Side-chain swaps in an antibody Fv against a DUF6626 family protein

The target is a DUF6626 family protein from Roseobacteraceae: MDNGILAEVRDGVHAAGLISSNAQFCQLWLGKSECYMRSLRFSGSQPSADALATCAARLAHTASELRAQGKHSSAADLDQLRVRTYQALDQRALDQLQRKGICV

The starting Fv, numbered sequentially along each chain: VH: QVQLVQSGAEVKKPGASVKVSCKASGYLSDYFEINWMRQAPGQGLEWMGWINDHKGNKTYADKFQGRVTFTLDTSISTAYMELSRLRSDDTAVYYCARSDLDDDDMREYWGQGTLVTVSS VL: DVVMTQSPLSLPVTLGQPASISCRSSQSNVYAFGISLLHWYLQKPGQSPQLLIYLASNRASGVPDRFSGSGSGTDFTLKISRVEAEDVGVYYCMQQYLVTYTFGQGTKLEIK

Predicted complex (target, then binder):
Amino acid sequence: MDNGILAEVRDGVHAAGLISSNAQFCQLWLGKSECYMRSLRFSGSQPSADALATCAARLAHTASELRAQGKHSSAADLDQLRVRTYQALDQRALDQLQRKGICV
Amino acid sequence: QVQLVQSGAEVKKPGASVKVSCKASGYLSDYFEINWMRQAPGQGLEWMGWINDHKGNKTYADKFQGRVTFTLDTSISTAYMELSRLRSDDTAVYYCARSDLDDDDMREYWGQGTLVTVSS
Amino acid sequence: DVVMTQSPLSLPVTLGQPASISCRSSQSNVYAFGISLLHWYLQKPGQSPQLLIYLASNRASGVPDRFSGSGSGTDFTLKISRVEAEDVGVYYCMQQYLVTYTFGQGTKLEIK
């Protein structure tokens, strides 16, 4: 369903020059197959919690490396993407809690 | 199904500048990156840097920082590389390569190369 | 700076025999999940370079399955299971680290 957050991160890391293809993003930033985002779009599925958590971890680590090399503007951009990624992860967790409450 | 056509060969004197164009045609993505490389006669490939579609974000290799400028004219699907203060060791074939952000495959398209000769 | 070292620099091979090209990076490029940002290119005589292998082991579209890539970290190998006449040219490895790229010096493959 929501390719929006992962597409936003993909476009942001592409803008920073950190990837050149969707395949790189899926494999190196999400730990998924190169077709993962296409599959989500086709099925209308939301990103998995582990994909979102992995993406957030990659953003934090890469921002730290960029800062170490003096690339502070790019690091700040990744930090902002990480905030938005955590918001999506939080929303997914809240959706899960609401479903459990209904079934309990 | 993307094709890159570069501008023709150039002969320059030391101290001059050269501007090489790289025009893309075919089914082009709005999200892309152009890498520039060069190859001196009998030598290997050397990466010069990249420019992308995001407000002209770019990186220059340290060796060329201060002498090279990348620009884009998206209205005509053309990228430019300008190298200033030319020296004889800048004699090389200059290549552009384009990567489109695509869901299907990792694909990379190369121009035919542009020979730049720097001689007195 | 990252230094990419290829071996051998010149590789004469008999038609139909296997060939192996080594690429070593001065800096580890294991980026995530055991995947390395290491690519292989072939420049045939008189032509522009073309991508053969990306992310160490994935064949680019249209590349025959006699080409394979392997390795991680600092040591990478390109293999050709059976060399054909059309395989002559110069092979380059190229590493990406963050936003920068570095080519190896090239390996010239020729038929003896």

Every structure and binding outcome here is a computer prediction, not a measurement.

Trial 1. Q: Suppose we make the heavy-chain swap Tyr31Lys. Is that an upgrade for binding? A: Yes, a predicted upgrade, and it becomes the running best. In CDR-H1, tyrosine only grazes target Asp11 and His14, whereas lysine rests against Asp11, where its positive charge probably suits the acid. The hydrogen bond to target His14 also passes from heavy-chain His54 to Asp53.

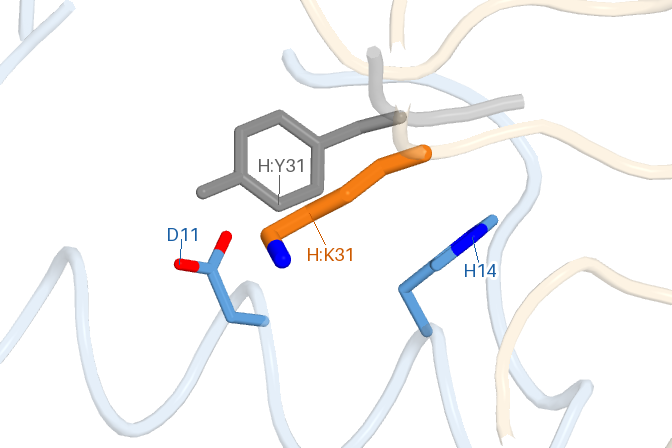
Heavy-chain Tyr31Lys, with the old side chain gray, the new one orange, and target Asp11 and His14 blue. Throughout, dashed lines are the polar contacts of just the one model drawn; the text follows the consensus of the predictions, so the two can differ.

Trial 2. Q: Where does heavy-chain Asp53Asn stand relative to the running best? A: Level in predicted binding, so aspartate stays. This CDR-H2 position loses its hydrogen bond to target His14, while heavy-chain Glu33 and light-chain Tyr101 gain bonds to target Ser20, which may compensate.

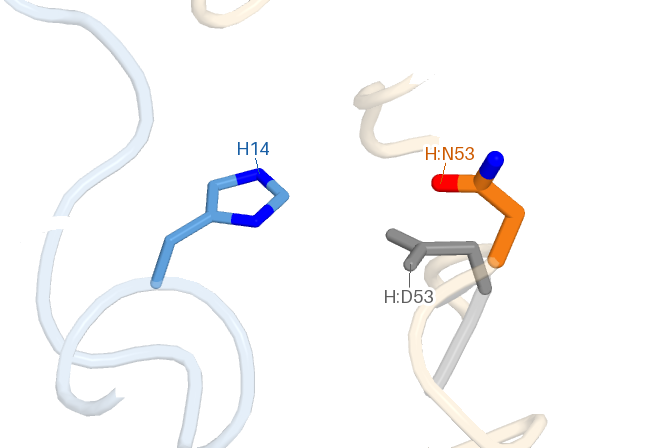
Heavy-chain Asp53Asn with target His14.

Trial 3. Q: Evaluate light-chain Gln96Tyr: better binder, worse binder, or equivalent? A: Equivalent, as modelled, and glutamine stays. In CDR-L3, glutamine brushes target Gly17, Leu18 and Gln24, while tyrosine hydrogen-bonds to the Gly17 backbone. Heavy-chain Met106 also reaches target Ala23, yet the added contacts bring no clear benefit.

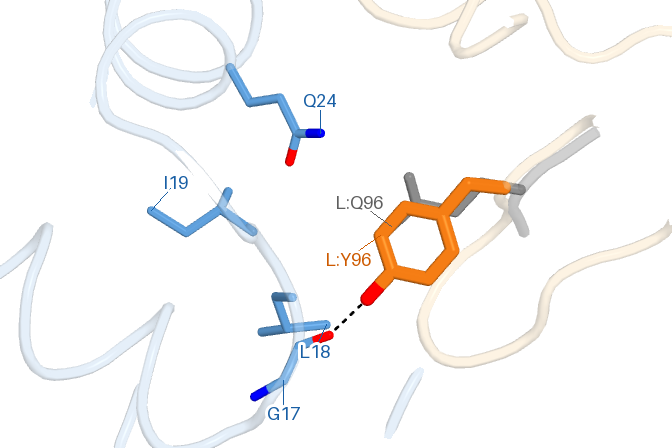
Light-chain Gln96Tyr with target Gly17, Leu18, Ile19 and Gln24.

Trial 4. Q: Would swapping in heavy-chain Asp105Pro be an upgrade? A: Yes, a computed upgrade, and it is carried forward. The CDR-H3 aspartate has no lasting target contact, and proline only skims target Glu34. Elsewhere, light-chain Asn58 gains a hydrogen bond to target Gln27. Proline may help by stiffening the loop or by removing a negative charge near that glutamate.

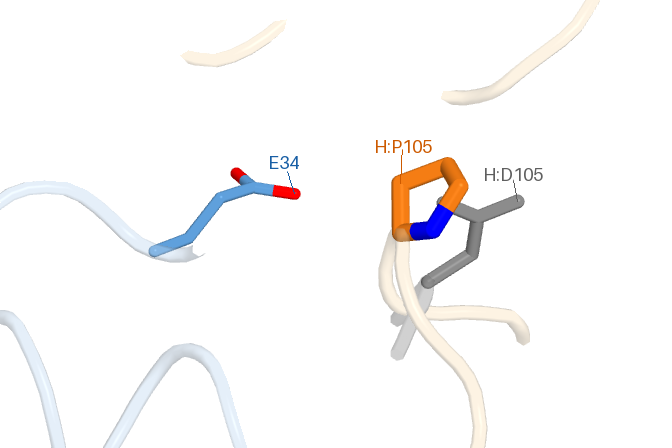
Heavy-chain Asp105Pro with target Glu34.

Trial 5. Q: How does heavy-chain Met106Val compare with the running best? A: It is predicted to be level, so methionine remains. Methionine in CDR-H3 lies against target Ser21, while the shorter valine hardly reaches Ser21 or Ala23. Heavy-chain Trp50 gains contact with target Ala16 as light-chain Leu55 loses target Leu28, perhaps an even trade.

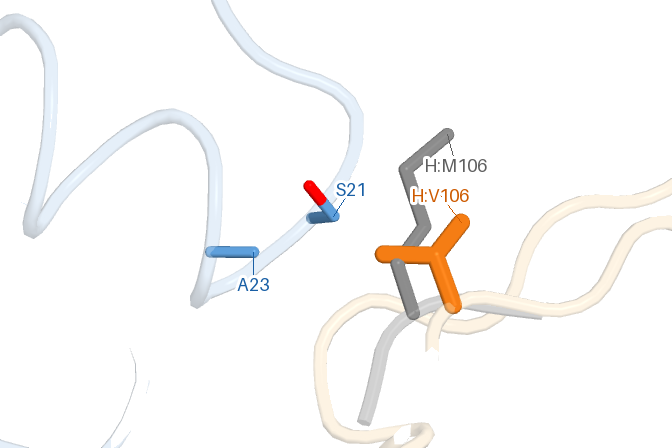
Heavy-chain Met106Val with target Ser21 and Ala23.

Trial 6. Q: Does heavy-chain Asn57Asp give a better, worse or equivalent binder? A: A worse one, by prediction, and it is set aside. The CDR-H2 asparagine hydrogen-bonds to the backbone of target Ala15, which aspartate merely brushes. The likely reason is that an amide can donate a hydrogen bond to a backbone carbonyl and a carboxylate cannot.

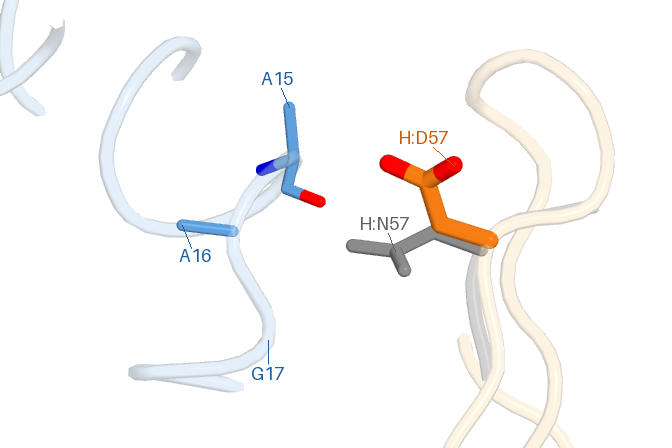
Heavy-chain Asn57Asp with target Ala15, Ala16 and Gly17.

Trial 7. Q: Suppose we try light-chain Tyr101Gly. Is that an upgrade? A: No, a predicted downgrade, so tyrosine stays. Neither residue holds a target contact from this CDR-L3 position, so the effect looks indirect. Light-chain Gln96 loses its hydrogen bond to the target Leu18 backbone, despite new contacts elsewhere with target Ser20 and Ala23. Having no side chain at all may loosen the loop.

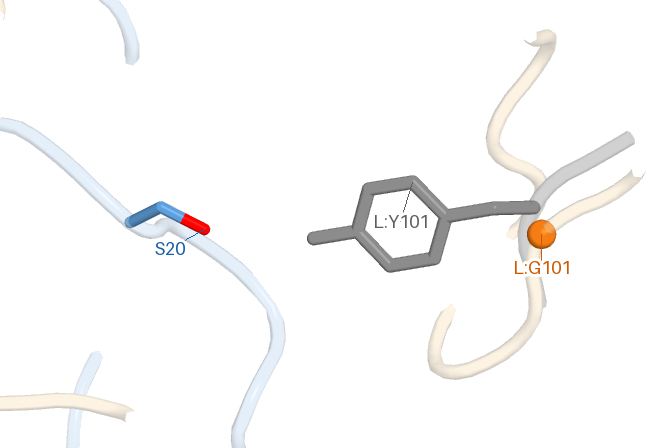
Light-chain Tyr101Gly with target Ser20.

Trial 8. Q: Where does heavy-chain Asn52Thr stand against the running best? A: Far behind in predicted binding, and it is dropped. Asparagine in CDR-H2 hydrogen-bonds to the backbone of target His14 and Ala15, which threonine only grazes, probably because its hydroxyl lacks the amide's reach. Bonds from heavy-chain Asp53 to target His14 and from light-chain Gln96 to target Gln24 also disappear.

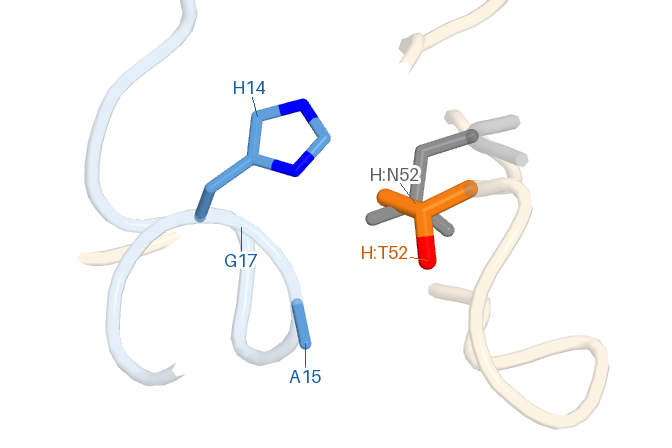
Heavy-chain Asn52Thr with target His14, Ala15 and Gly17.

Trial 9. Q: Evaluate heavy-chain Leu101Val: better, worse, or equivalent? A: Equivalent in the calculation, so leucine is retained. Both CDR-H3 residues nestle against target Arg10 and His14, with valine touching Ser20 in place of Ser21. The backbone-to-backbone hydrogen bond with target Asn22 survives, which may explain why the smaller hydrophobic residue serves.

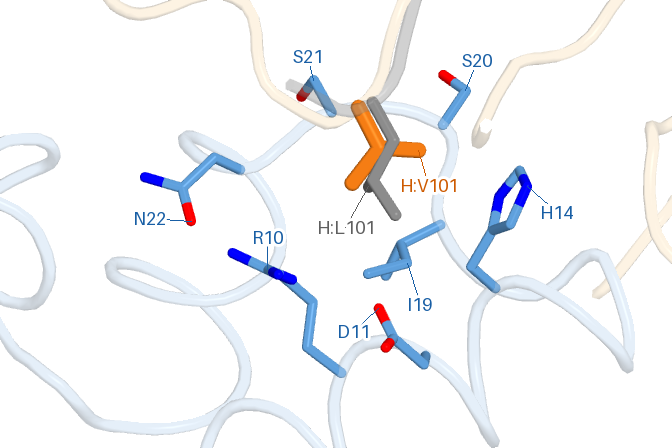
Heavy-chain Leu101Val with target Arg10, His14, Ser20, Ser21 and Asn22.

Trial 10. Q: Would light-chain Leu98Ser be an upgrade for binding? A: No, a modelled downgrade, and leucine stays. In CDR-L3, leucine sits against target Leu18 and Glu65, while the small, polar serine keeps no stable contact. Hydrogen bonds from heavy-chain Leu101 to target Asn22 and from light-chain Gln96 to target Leu18 also go. A new salt bridge between heavy-chain Asp102 and target Arg10 apparently cannot make up the loss.

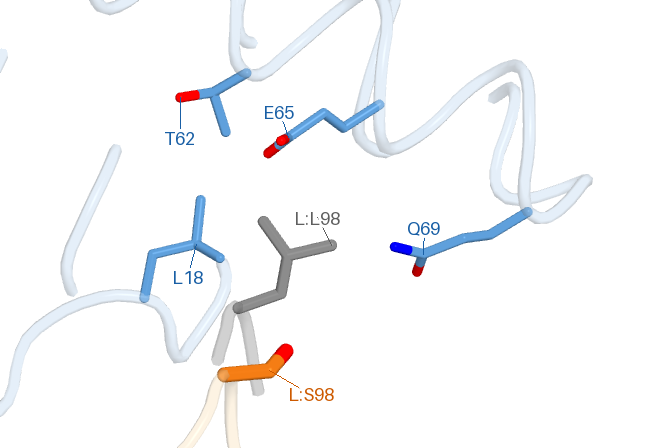
Light-chain Leu98Ser with target Leu18, Thr62, Glu65 and Gln69.

Trial 11. Q: Where would you place heavy-chain Ser99Asp relative to the running best? A: Behind it, the prediction says, so serine remains. The CDR-H3 serine just skims target Ser20, whereas aspartate presses against Ser20 and His14 and hydrogen-bonds to the latter. However, heavy-chain Asn52 and Asp53 lose their bonds to target His14, so the new interaction seems to displace more useful ones.

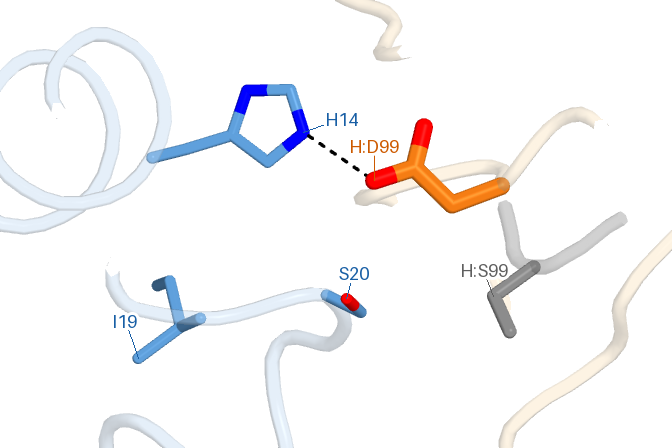
Heavy-chain Ser99Asp with target His14, Ile19 and Ser20.

Trial 12. Q: Is light-chain Tyr101Asn better, worse, or equivalent? A: Equivalent in predicted binding, and it is not adopted. Neither side chain engages the target steadily, though light-chain Gln96 loses its hydrogen bond to target Gln24. Set beside glycine, this suggests that the position benefits from a side chain but does not need a ring.

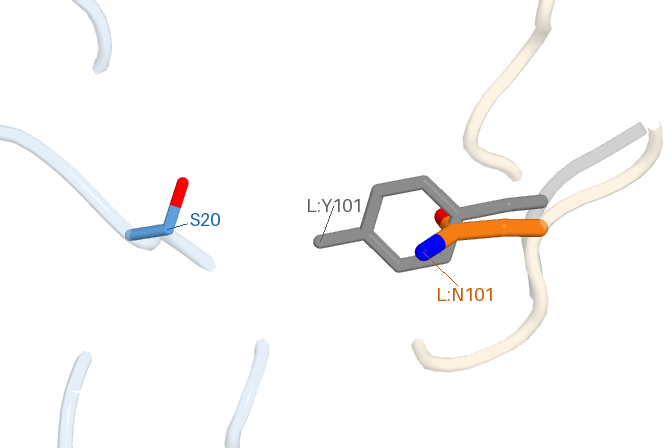
Light-chain Tyr101Asn with target Ser20.

Trial 13. Q: Suppose light-chain Leu98His goes in. Is that an upgrade? A: No, a computed downgrade, and the running best is unchanged. Histidine gives up leucine's contacts with target Leu18 and Glu65, and the wider interface shifts as it does with serine. Since a small and a large polar residue both fall short, leucine's hydrophobic shape is probably what matters.

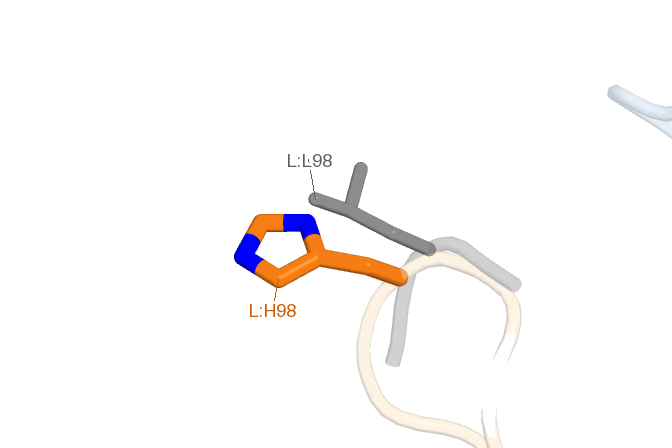
Light-chain Leu98His, with the old binder laid onto the new pose.

Trial 14. Q: Where does heavy-chain Ile34Phe stand beside the running best? A: Level, as modelled, so isoleucine stays. Neither residue at this CDR-H1 position makes a persistent target contact, and the extra bulk appears to be tolerated.

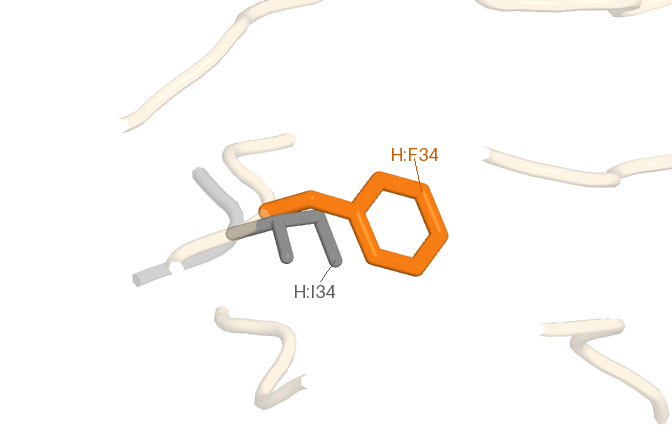
A close-up of heavy-chain Ile34Phe.

Trial 15. Q: Evaluate heavy-chain Asn52Phe: better binder, worse binder, or equivalent? A: A far worse predicted binder, so asparagine stays. The ring lies against target His14, Ala15 and Gly17 but cannot reproduce asparagine's hydrogen bonds to the backbone. Heavy-chain Asp53 again loses its bond to target His14. Together with threonine, this points to a need for a well-placed amide.

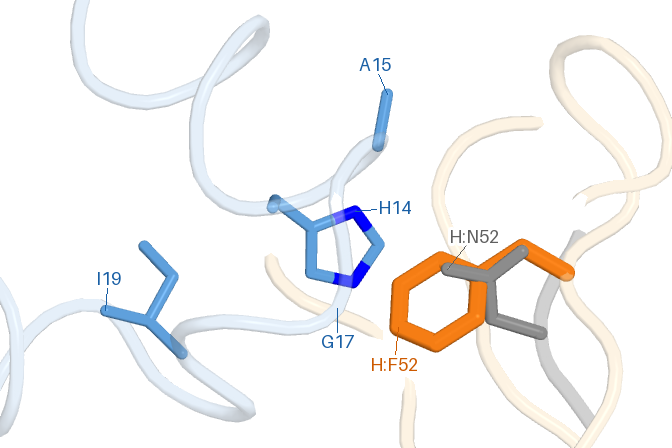
Heavy-chain Asn52Phe with target His14, Ala15, Gly17 and Ile19.

Trial 16. Q: Would swapping in light-chain Leu37Asn be an upgrade? A: Yes, a predicted upgrade, and it joins the running best. The CDR-L1 leucine rests against target Gln24 and Leu28. Asparagine keeps the Leu28 contact and hydrogen-bonds to Gln24, plausibly a better match for that polar side chain. Light-chain Tyr54 also meets target Ala23, and light-chain Gln96 bonds to the target Gly17 backbone.

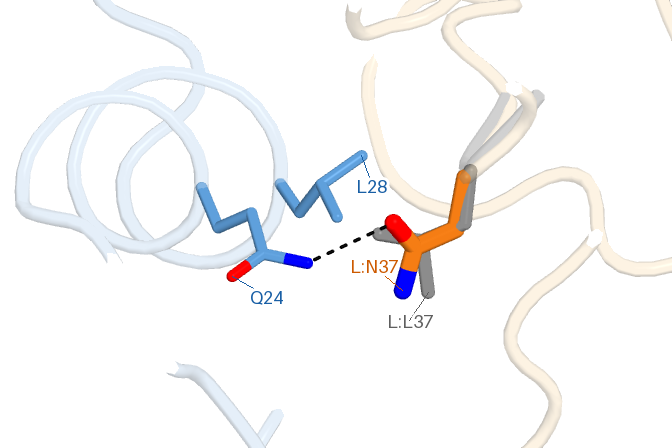
Light-chain Leu37Asn with target Gln24 and Leu28.

Trial 17. Q: How does light-chain Phe33Tyr stand relative to the running best? A: Level in computed binding, so phenylalanine remains. In CDR-L1, phenylalanine lies against target Gly31, while tyrosine only brushes target Thr54. The contacts do not explain why that change costs so little.

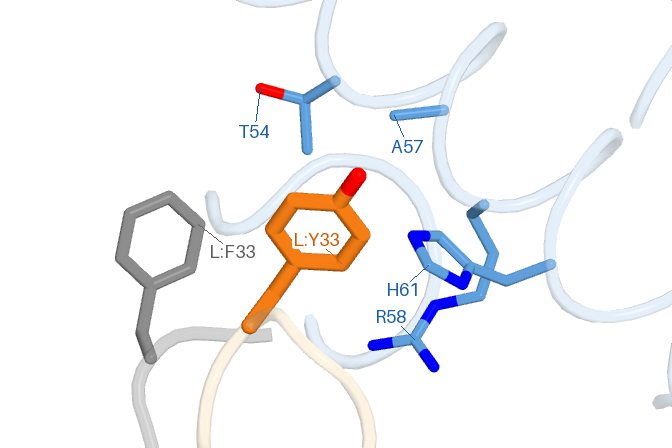
Light-chain Phe33Tyr with target Thr54, Ala57, Arg58 and His61, the old binder laid onto the new pose.

The best design overall carries heavy-chain Tyr31Lys + heavy-chain Asp105Pro + light-chain Leu37Asn. It ranks far above the start in predicted binding, and its interface is modelled with confidence.

Its sequence: VH: QVQLVQSGAEVKKPGASVKVSCKASGYLSDKFEINWMRQAPGQGLEWMGWINDHKGNKTYADKFQGRVTFTLDTSISTAYMELSRLRSDDTAVYYCARSDLDDDPMREYWGQGTLVTVSS VL: DVVMTQSPLSLPVTLGQPASISCRSSQSNVYAFGISNLHWYLQKPGQSPQLLIYLASNRASGVPDRFSGSGSGTDFTLKISRVEAEDVGVYYCMQQYLVTYTFGQGTKLEIK

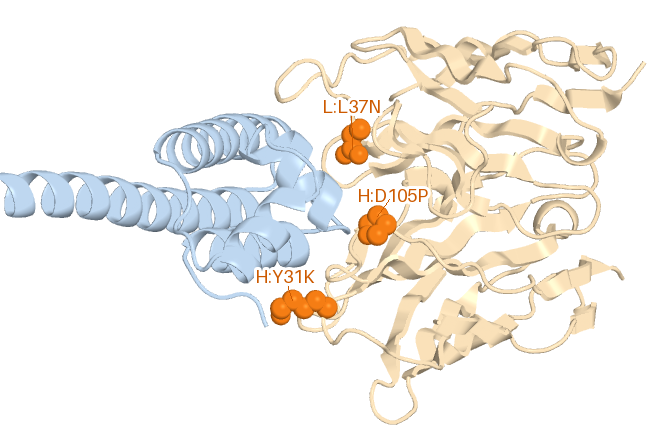
The whole final complex, with the target pale blue, the binder pale orange, and side chains that differ from the start as orange spheres.

What, then, does this target want from a binder? The predictions favor asparagine at heavy-chain 52 above all, bonding to the backbone of target His14 and Ala15, with another asparagine at heavy-chain 57. They favor leucine at light-chain 98 against target Leu18 and Glu65, lysine at heavy-chain 31 beside target Asp11, proline at heavy-chain 105 near target Glu34, and asparagine at light-chain 37 facing target Gln24. Leucine and valine both serve at heavy-chain 101. The modelled interface also includes a salt bridge from heavy-chain Asp104 to target Arg38, which no swap tests.

The predictions argue against threonine or phenylalanine at heavy-chain 52, aspartate at heavy-chain 57 or 99, polar replacements at light-chain 98, and glycine at light-chain 101. A new contact is best judged together with whatever it displaces.